The target was ferrous iron transport protein A from Flavobacteriales.

Target sequence: MTTLLDLEIEKKAIILEVLPSPLSAKMAEMGIIEGEELSLTFKAPFGDPIAIEMNGSLLSLRKNEASLVKIQLI

Starting nanobody, numbered sequentially along the chain: QVQLQESGGGLVQPGGSLRLSCTASESLLFVVIMGWYRQISGKERELVARIKIGSGRTDYSDSVKGRFTITRDNTKNTVYLQMNSLKRGDTAVYYCNAILLLPDGLTDIWGQGTQVTVSS

Modelled complex:
């Protein structure tokens, strides 16, 4: 099982599912939803925060947000 | 407070070369991307080149591909833009940019700009 926490720099992935949580509305507002493609642009020490690219935009996520995103490497 | 200082601009003939540098006043903690933008008189600021700090991957605007090269010296918090085969259309103020990843989000910082003039 692979989450966004497992993604390596510059690797691409597709979002399979965003796990339900109190953060779900924030994640959806950021466009982090099933079916979207992303790549990892930067990972701070200990993996928190991270920066991802989606549709040409750079987004930041905290570790607890990234852990909710199931992905498939592509 | 982090500041970016550009240098290396000036007057050059068409076909000539210049090397711009941009140095951070302090160590940049979580720099995600550094890059160069330019503002041609009467136009909006546009991307010239950028480098992703985590991977080293670079991107260039179509107008400068093959002529400009962006590089970074991690030991000195410095990025460079090597500009070859300069054209009159490259005349602009060139700005250094850094995107920082902070706990509460992403933040841009900008240099003051350095003038590059290509004229005979």
């Amino acid at each position: 099982m692979t989450t966004l926490l497992d993604l390596e720099i510059e690797k691409k992935a597709i979002i399979l599912e965003v796990l339900p949580s109190p953060l779900s509305a924030k994640m959806a507002e950021m466009g982090i939803i099933e079916g979207e493609e992303l790549s990892l642009t930067f990972k701070a020490p200990f993996g928190d925060p991270i920066a991802i690219e989606m549709n040409g935009s750079l987004l930041s996520l905290r570790k607890n947000e990234a852990s909710l995103v199931k992905i498939q490497l592509i | 407070q982090v500041q970016l200082q550009e240098s290396g601009g000036g007057l050059v003939q068409p076909g000539g070369s210049l090397r711009l540098s941009c140095t951070a006043s302090e160590s940049l903690l979580f720099v995600v991307i550094m890059g160069w933008y330019r503002q041609i008189s009467g136009k909006e600021r546009e991307l010239v080149a950028r480098i992703k700090i985590g991977s080293g991957r670079t991107d260039y605007s179509d107008s400068v591909k093959g002529r400009f090269t962006i590089t970074r010296d991690n030991t000195k918090n410095t990025v460079y833009l090597q500009m070859n085969s300069l054209k009159r259309g490259d005349t602009a103020v060139y700005y250094c940019n850094a995107i920082l990843l902070l706990p509460d989000g992403l933040t841009d910082i900008w240099g003051q700009g350095t003038q590059v003039t290509v004229s005979s």

All structures and outcomes here were computed, and none was tested by experiment.

## Mutant 1

Engineered into the starting nanobody, the mutations glycine 54 to isoleucine and proline 103 to isoleucine were predicted to tighten binding. In CDR2, Gly54 had only grazed the target's Ile9, Thr41 and Phe42, whereas Ile54 packed against Ile9 and Phe42. In CDR3, Ile103 rested on the target's Arg62, which proline had hardly reached. The binder's Val32 also picked up the target's Thr41 and Leu58. Added nonpolar contact probably helped, though neither mutation could be credited alone. This mutant became the parent, the design on which further mutations were made.

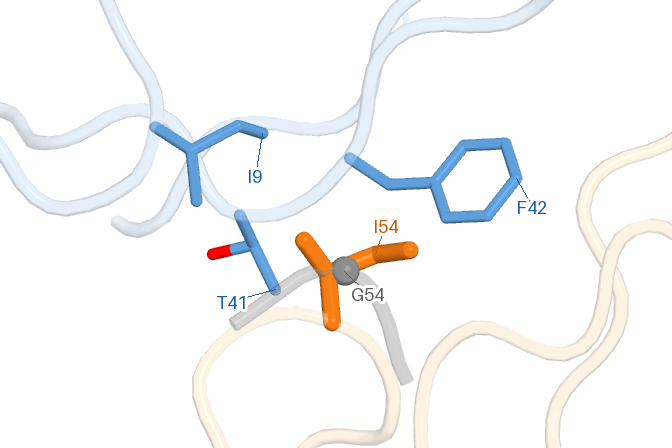
Glycine 54 to isoleucine beside the target's Ile9, Thr41 and Phe42, with the old side chain gray, the new one orange and target residues blue. Throughout, dashed lines are the polar contacts of just the one model drawn; the text follows the consensus of the predictions, so the two can differ.

## Mutant 2

For binding to the target, valine 32 to phenylalanine with leucine 106 to valine was predicted to be very harmful. In the parent, Val32 of CDR1 sat among the target's Thr41, Phe42, Ala51 and Leu58, and Leu106 of CDR3 lay along its Leu58, Leu59 and Ser60. The mutant could not be placed reliably and was dropped. A ring may have crowded the first site, or valine may have fallen short at the second.

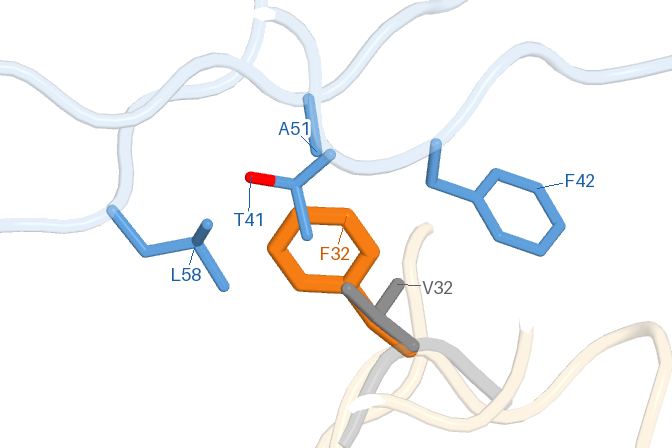
Valine 32 to phenylalanine, overlaid on the parent's pose, with the target's Thr41, Phe42, Ala51 and Leu58.

## Mutant 3

Changing valine 32 to serine and glycine 105 to phenylalanine made the binder's predicted binding far worse. No dependable pose emerged, and the parent stayed. Serine put a small polar group where valine had met a mostly hydrophobic surface, while phenylalanine added bulk where CDR3 had only brushed the target's Ser60. Either could have been responsible.

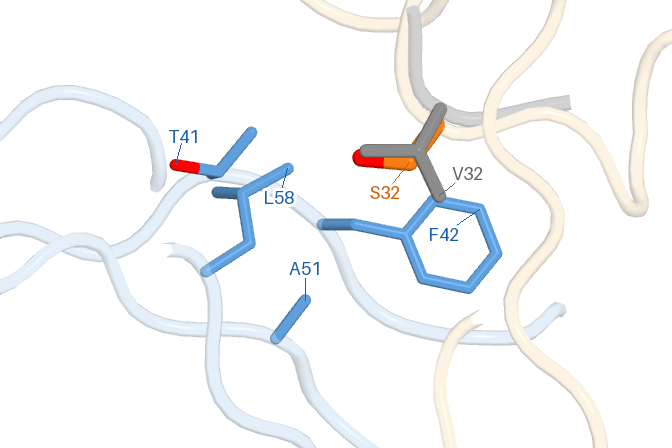
Valine 32 to serine with the target's Thr41, Phe42, Ala51 and Leu58.

## Mutant 4

Introduced together, phenylalanine 30 to alanine, isoleucine 54 to arginine, isoleucine 103 to proline and leucine 106 to serine greatly loosened predicted binding. All replaced residues that had packed on the target: Phe30 on Phe42 and Pro45, Ile54 on Ile9 and Phe42, Ile103 on Arg62, and Leu106 on the strand from Leu58 to Ser60. The mutant's placement was uncertain, so the combined loss of nonpolar surface was only a likely explanation. It was discarded.

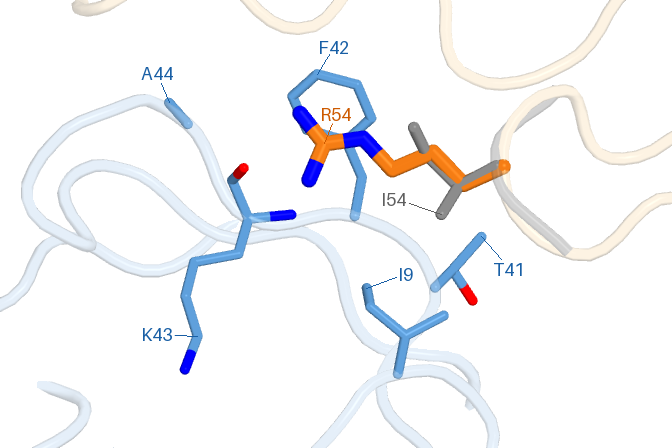
Isoleucine 54 to arginine, overlaid on the parent's pose, near the target's Ile9 and Thr41 through Ala44.

## Mutant 5

For predicted binding, glycine 105 to aspartate was harmful. Like glycine, the aspartate made only marginal contact with the target's Ser60, but the binder's Val32 lost its packing on the target's Thr41 and Leu58. That distant change suggested a shift in the binder's seating, perhaps because CDR3 needed the backbone freedom of glycine. The parent was retained.

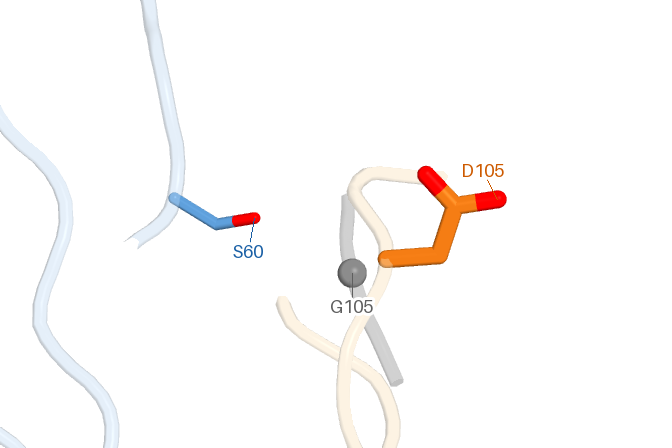
Glycine 105 to aspartate beside the target's Ser60.

## Mutant 6

The mutations valine 31 to isoleucine, serine 55 to alanine, isoleucine 99 to leucine and leucine 101 to valine made the modelled binder bind worse. In the parent, Val31 had skimmed the target's Phe42, Ser55 had hydrogen-bonded to its Glu10, Ile99 had packed on its Leu58, and Leu101 had covered its Phe42, Pro49 and Ile50. Although the changes looked conservative, they removed a hydroxyl and reshaped hydrophobic contacts. With no trustworthy pose, the cause remained unresolved, and none was kept.

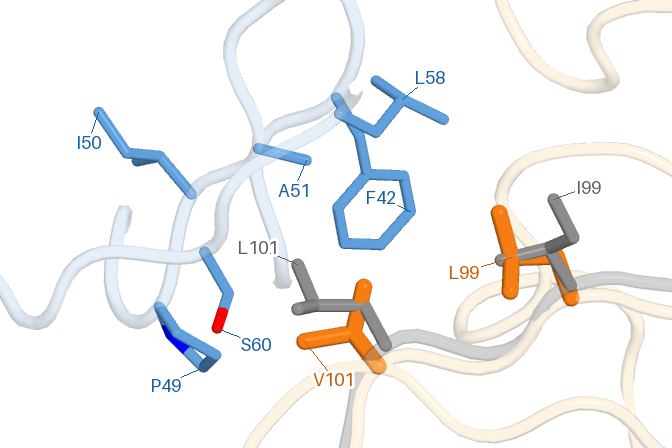
Leucine 101 to valine and isoleucine 99 to leucine with the target's Phe42, Pro49, Ile50, Ala51, Leu58 and Ser60.

## Mutant 7

Engineered into the parent, the lysine 52 to arginine mutation was predicted to tighten binding greatly. Arg52 kept the lysine's packing on the target's Thr41 and its salt bridge to Glu53. Nearby in CDR2, the binder's Arg57 gained its own salt bridge to Glu53. Arginine's broad, flat guanidinium group offers more hydrogen bond donors than lysine's amine, and it may have organized the charged contacts on this acidic patch better. This mutant became the parent.

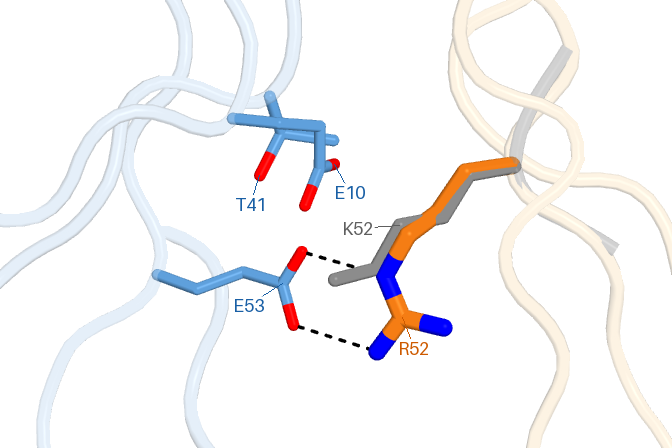
Lysine 52 to arginine with the target's Glu10, Thr41 and Glu53.

## Mutant 8

For binding to the target, the combination of leucine 29 to isoleucine, phenylalanine 30 to serine, isoleucine 54 to alanine and leucine 102 to tyrosine was predicted to be beneficial. Phe30 had packed on the target's Phe42, Ala44 and Pro45, while Ser30 kept only Phe42. Ala54 held on to the target's Ile9 but gave up Phe42. Position 29 had no stable contact before or after, and position 102 still only grazed the target's Pro49. The contacts did not explain the gain, but large side chains at 30 and 54 were evidently dispensable. All four mutations were carried forward.

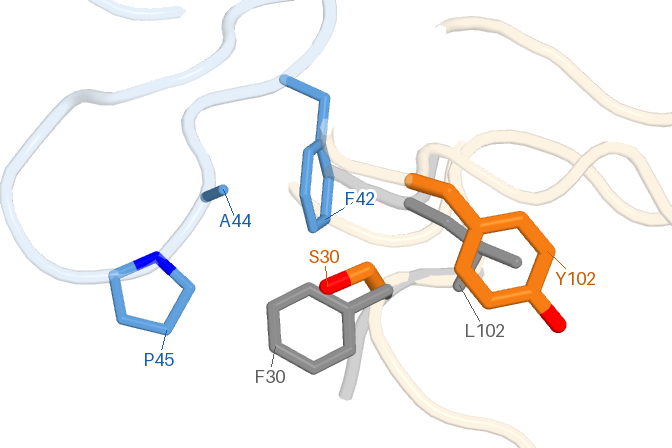
Phenylalanine 30 to serine and leucine 102 to tyrosine, with the target's Phe42, Ala44 and Pro45.

## Mutant 9

Changing isoleucine 33 to tyrosine, arginine 52 to histidine, tyrosine 102 to tryptophan and leucine 106 to serine made predicted binding much worse, with no reliable pose. Ile33 and Leu106 had both leaned on the target's Leu58, and Arg52 had paired with its Glu53, whereas Tyr102 had been peripheral. Histidine is shorter than arginine and mostly uncharged, and serine cannot replace leucine's hydrophobic surface, so both the charged and nonpolar contacts may have suffered. The parent stayed.

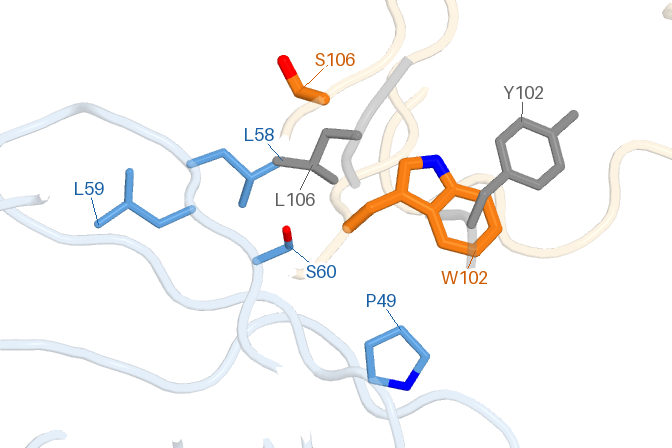
Tyrosine 102 to tryptophan and leucine 106 to serine, overlaid on the parent's pose, with the target's Pro49, Leu58, Leu59 and Ser60.

## Mutant 10

Engineered into the parent, methionine 34 to isoleucine and tyrosine 102 to leucine roughly preserved predicted binding. Neither residue at 34 in CDR1 engaged the target steadily, and Leu102 brushed the target's Pro49 much as tyrosine had. The binder's Ser30 slipped off the target's Phe42 at no apparent cost. Both mutated positions seemed to contribute little directly, and the mutations were not adopted.

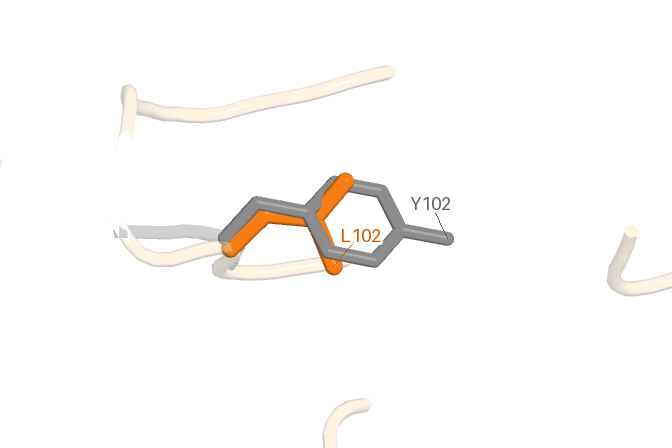
Tyrosine 102 to leucine, with no target residue near enough to draw.

## Mutant 11

For predicted binding, leucine 101 to isoleucine was essentially inconsequential. Ile101 retained leucine's packing on the target's Phe42, Pro49 and Ile50 and also reached Ala51 and Ser60. Meanwhile, the binder's Ser30 and Ala54 lost their packing on the target's Phe42 and Ile9, respectively, which may have offset the gain. The site appeared to accept either isomer, and Leu101 was kept.

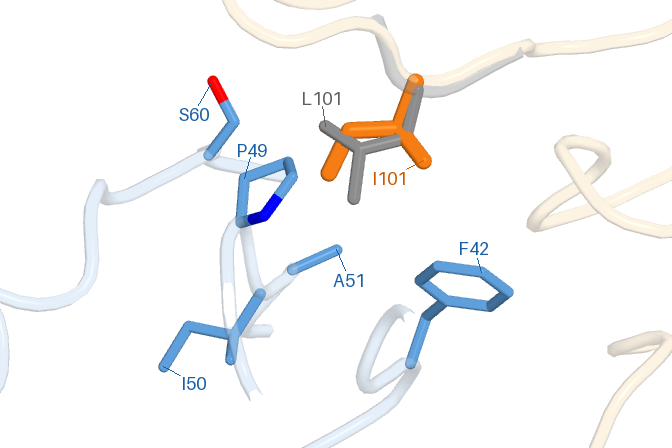
Leucine 101 to isoleucine among the target's Phe42, Pro49, Ile50, Ala51 and Ser60.

## Mutant 12

Pairing serine 55 to valine with leucine 101 to isoleucine made the modelled binder bind far worse. The contact changes of mutant 11 recurred, and since isoleucine alone had been neutral, the damage pointed to position 55. Val55 still packed on the target's Glu10 but could not hydrogen-bond to it. Covering a carboxylate with a nonpolar group while removing its partner was probably costly. The mutant was rejected.

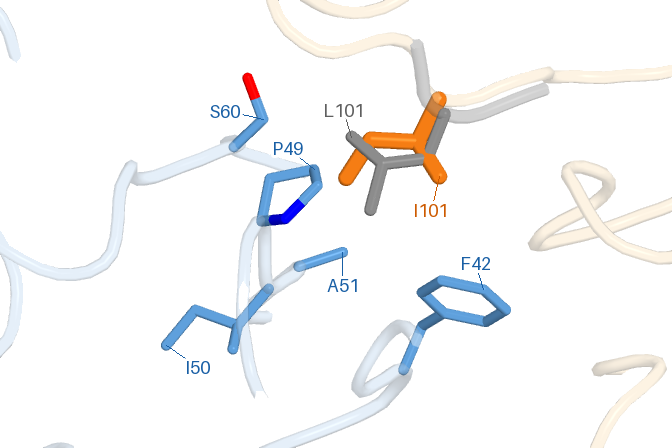
Leucine 101 to isoleucine in this double mutant, with the target's Phe42, Pro49, Ile50, Ala51 and Ser60.

## Mutant 13

Introduced into the parent, serine 30 to histidine and alanine 54 to serine were predicted to tighten binding. His30 packed on the target's Pro45 in place of serine's contact with Phe42. Ser54 only skimmed the target's Ile9, Thr41 and Phe42, giving up alanine's firmer contact with Ile9. The binder's Leu101 extended its packing to the target's Ala51 and Ser60. A ring against proline or better seating of CDR3 could have helped, but the mutations were not tested separately. This mutant became the parent.

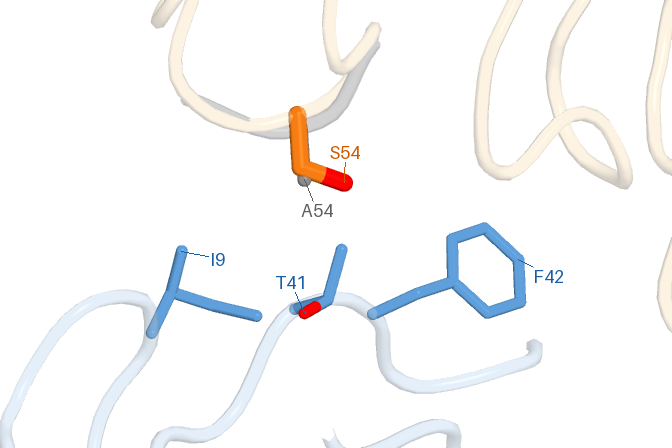
Alanine 54 to serine near the target's Ile9, Thr41 and Phe42.

## Mutant 14

For binding to the target, isoleucine 99 to serine was predicted to be severely harmful. Ile99 of CDR3 had packed on the target's Leu58, which the binder's Val32 and Leu106 also touched. This single change left the complex without a credible pose. A small polar side chain probably opened a gap in that hydrophobic cluster, and it may also have unsettled the loop. Ile99 was retained.

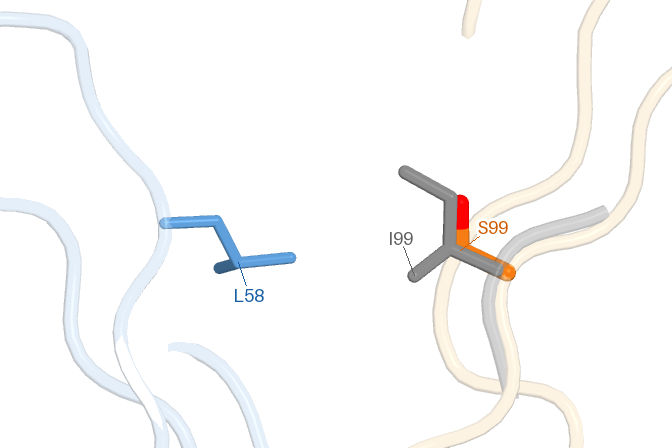
Isoleucine 99 to serine, overlaid on the parent's pose, beside the target's Leu58.

## Mutant 15

Changing tyrosine 102 to isoleucine and isoleucine 103 to proline made predicted binding far worse. Position 102 remained marginal to the target's Pro49. Ile103 had packed on the target's Asp48 and Arg62, whereas Pro103 scarcely touched Arg62 and lost Asp48. Proline was the likelier cause, since it removed packing and restricted the backbone, though it was not isolated. The parent stayed.

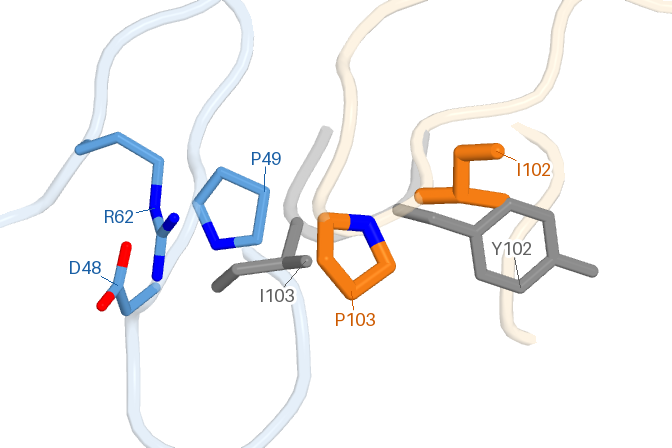
Isoleucine 103 to proline and tyrosine 102 to isoleucine with the target's Asp48, Pro49 and Arg62.

## Mutant 16

Engineered into the parent, serine 54 to glycine and glycine 105 to threonine sharply loosened predicted binding. Gly54 grazed only the target's Ile9, and Thr105 made no lasting contact. The binder's Asp104 gained a backbone hydrogen bond to the target's Ser60 and packing on Arg62, but Ile103 lost Arg62 and His30 lost the target's Pro45. This suggested an unfavorable rearrangement of CDR3, consistent with the other replacements of Gly105, although Gly54 may have contributed. Neither mutation was kept.

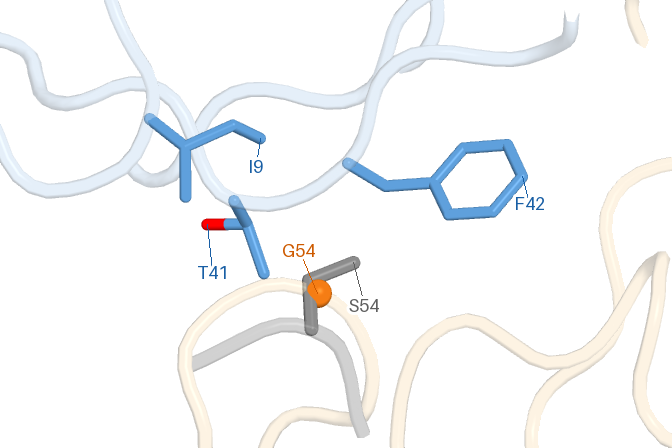
Serine 54 to glycine with the target's Ile9, Thr41 and Phe42.

## Final design and target preferences

The best design was mutant 13, which had a confidently modelled interface and was predicted to bind far better than the starting nanobody. It carried the new residues Ile29, His30, Arg52, Ser54, Tyr102 and Ile103.

Final sequence: QVQLQESGGGLVQPGGSLRLSCTASESLIHVVIMGWYRQISGKERELVARIRISSGRTDYSDSVKGRFTITRDNTKNTVYLQMNSLKRGDTAVYYCNAILLYIDGLTDIWGQGTQVTVSS

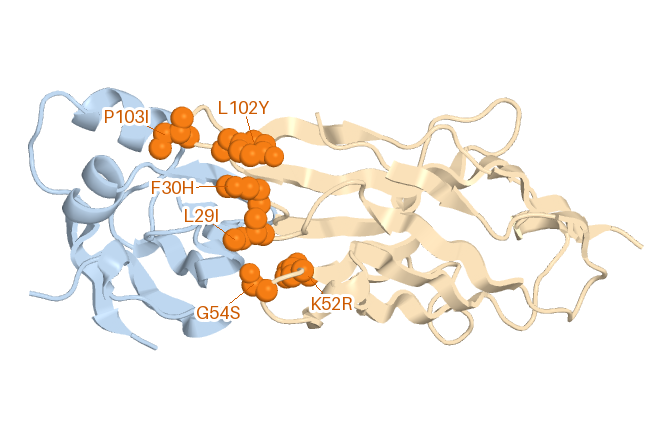
The final complex, with the target pale blue, the binder pale orange and side chains that differ from the start as orange spheres.

The predictions favored aliphatic side chains over the target's strand surface around Phe42, Ala51 and Leu58. The binder supplied Val32, Ile99, Leu106 and leucine or isoleucine at 101. The evidence for keeping a hydrophobic residue was clearest at 99, since 32 and 106 were only changed alongside other positions.

At the target's Glu10 and Glu53, the predictions favored positive charge and hydrogen bond donors from CDR2: arginine over lysine at 52, a hydroxyl at 55, and Arg57 bridging both glutamates. Against the target's loops, the favored design placed Ile29 and His30 on Pro45 and Ile103 on Asp48 and Arg62. Binder positions 30, 54 and 102 accepted several kinds of side chain.

The predictions argued against small polar residues in the hydrophobic cluster, a nonpolar residue at 55, and probably proline at 103. They also favored keeping Gly105, which hardly touched the target but was never replaced without a loss in predicted binding.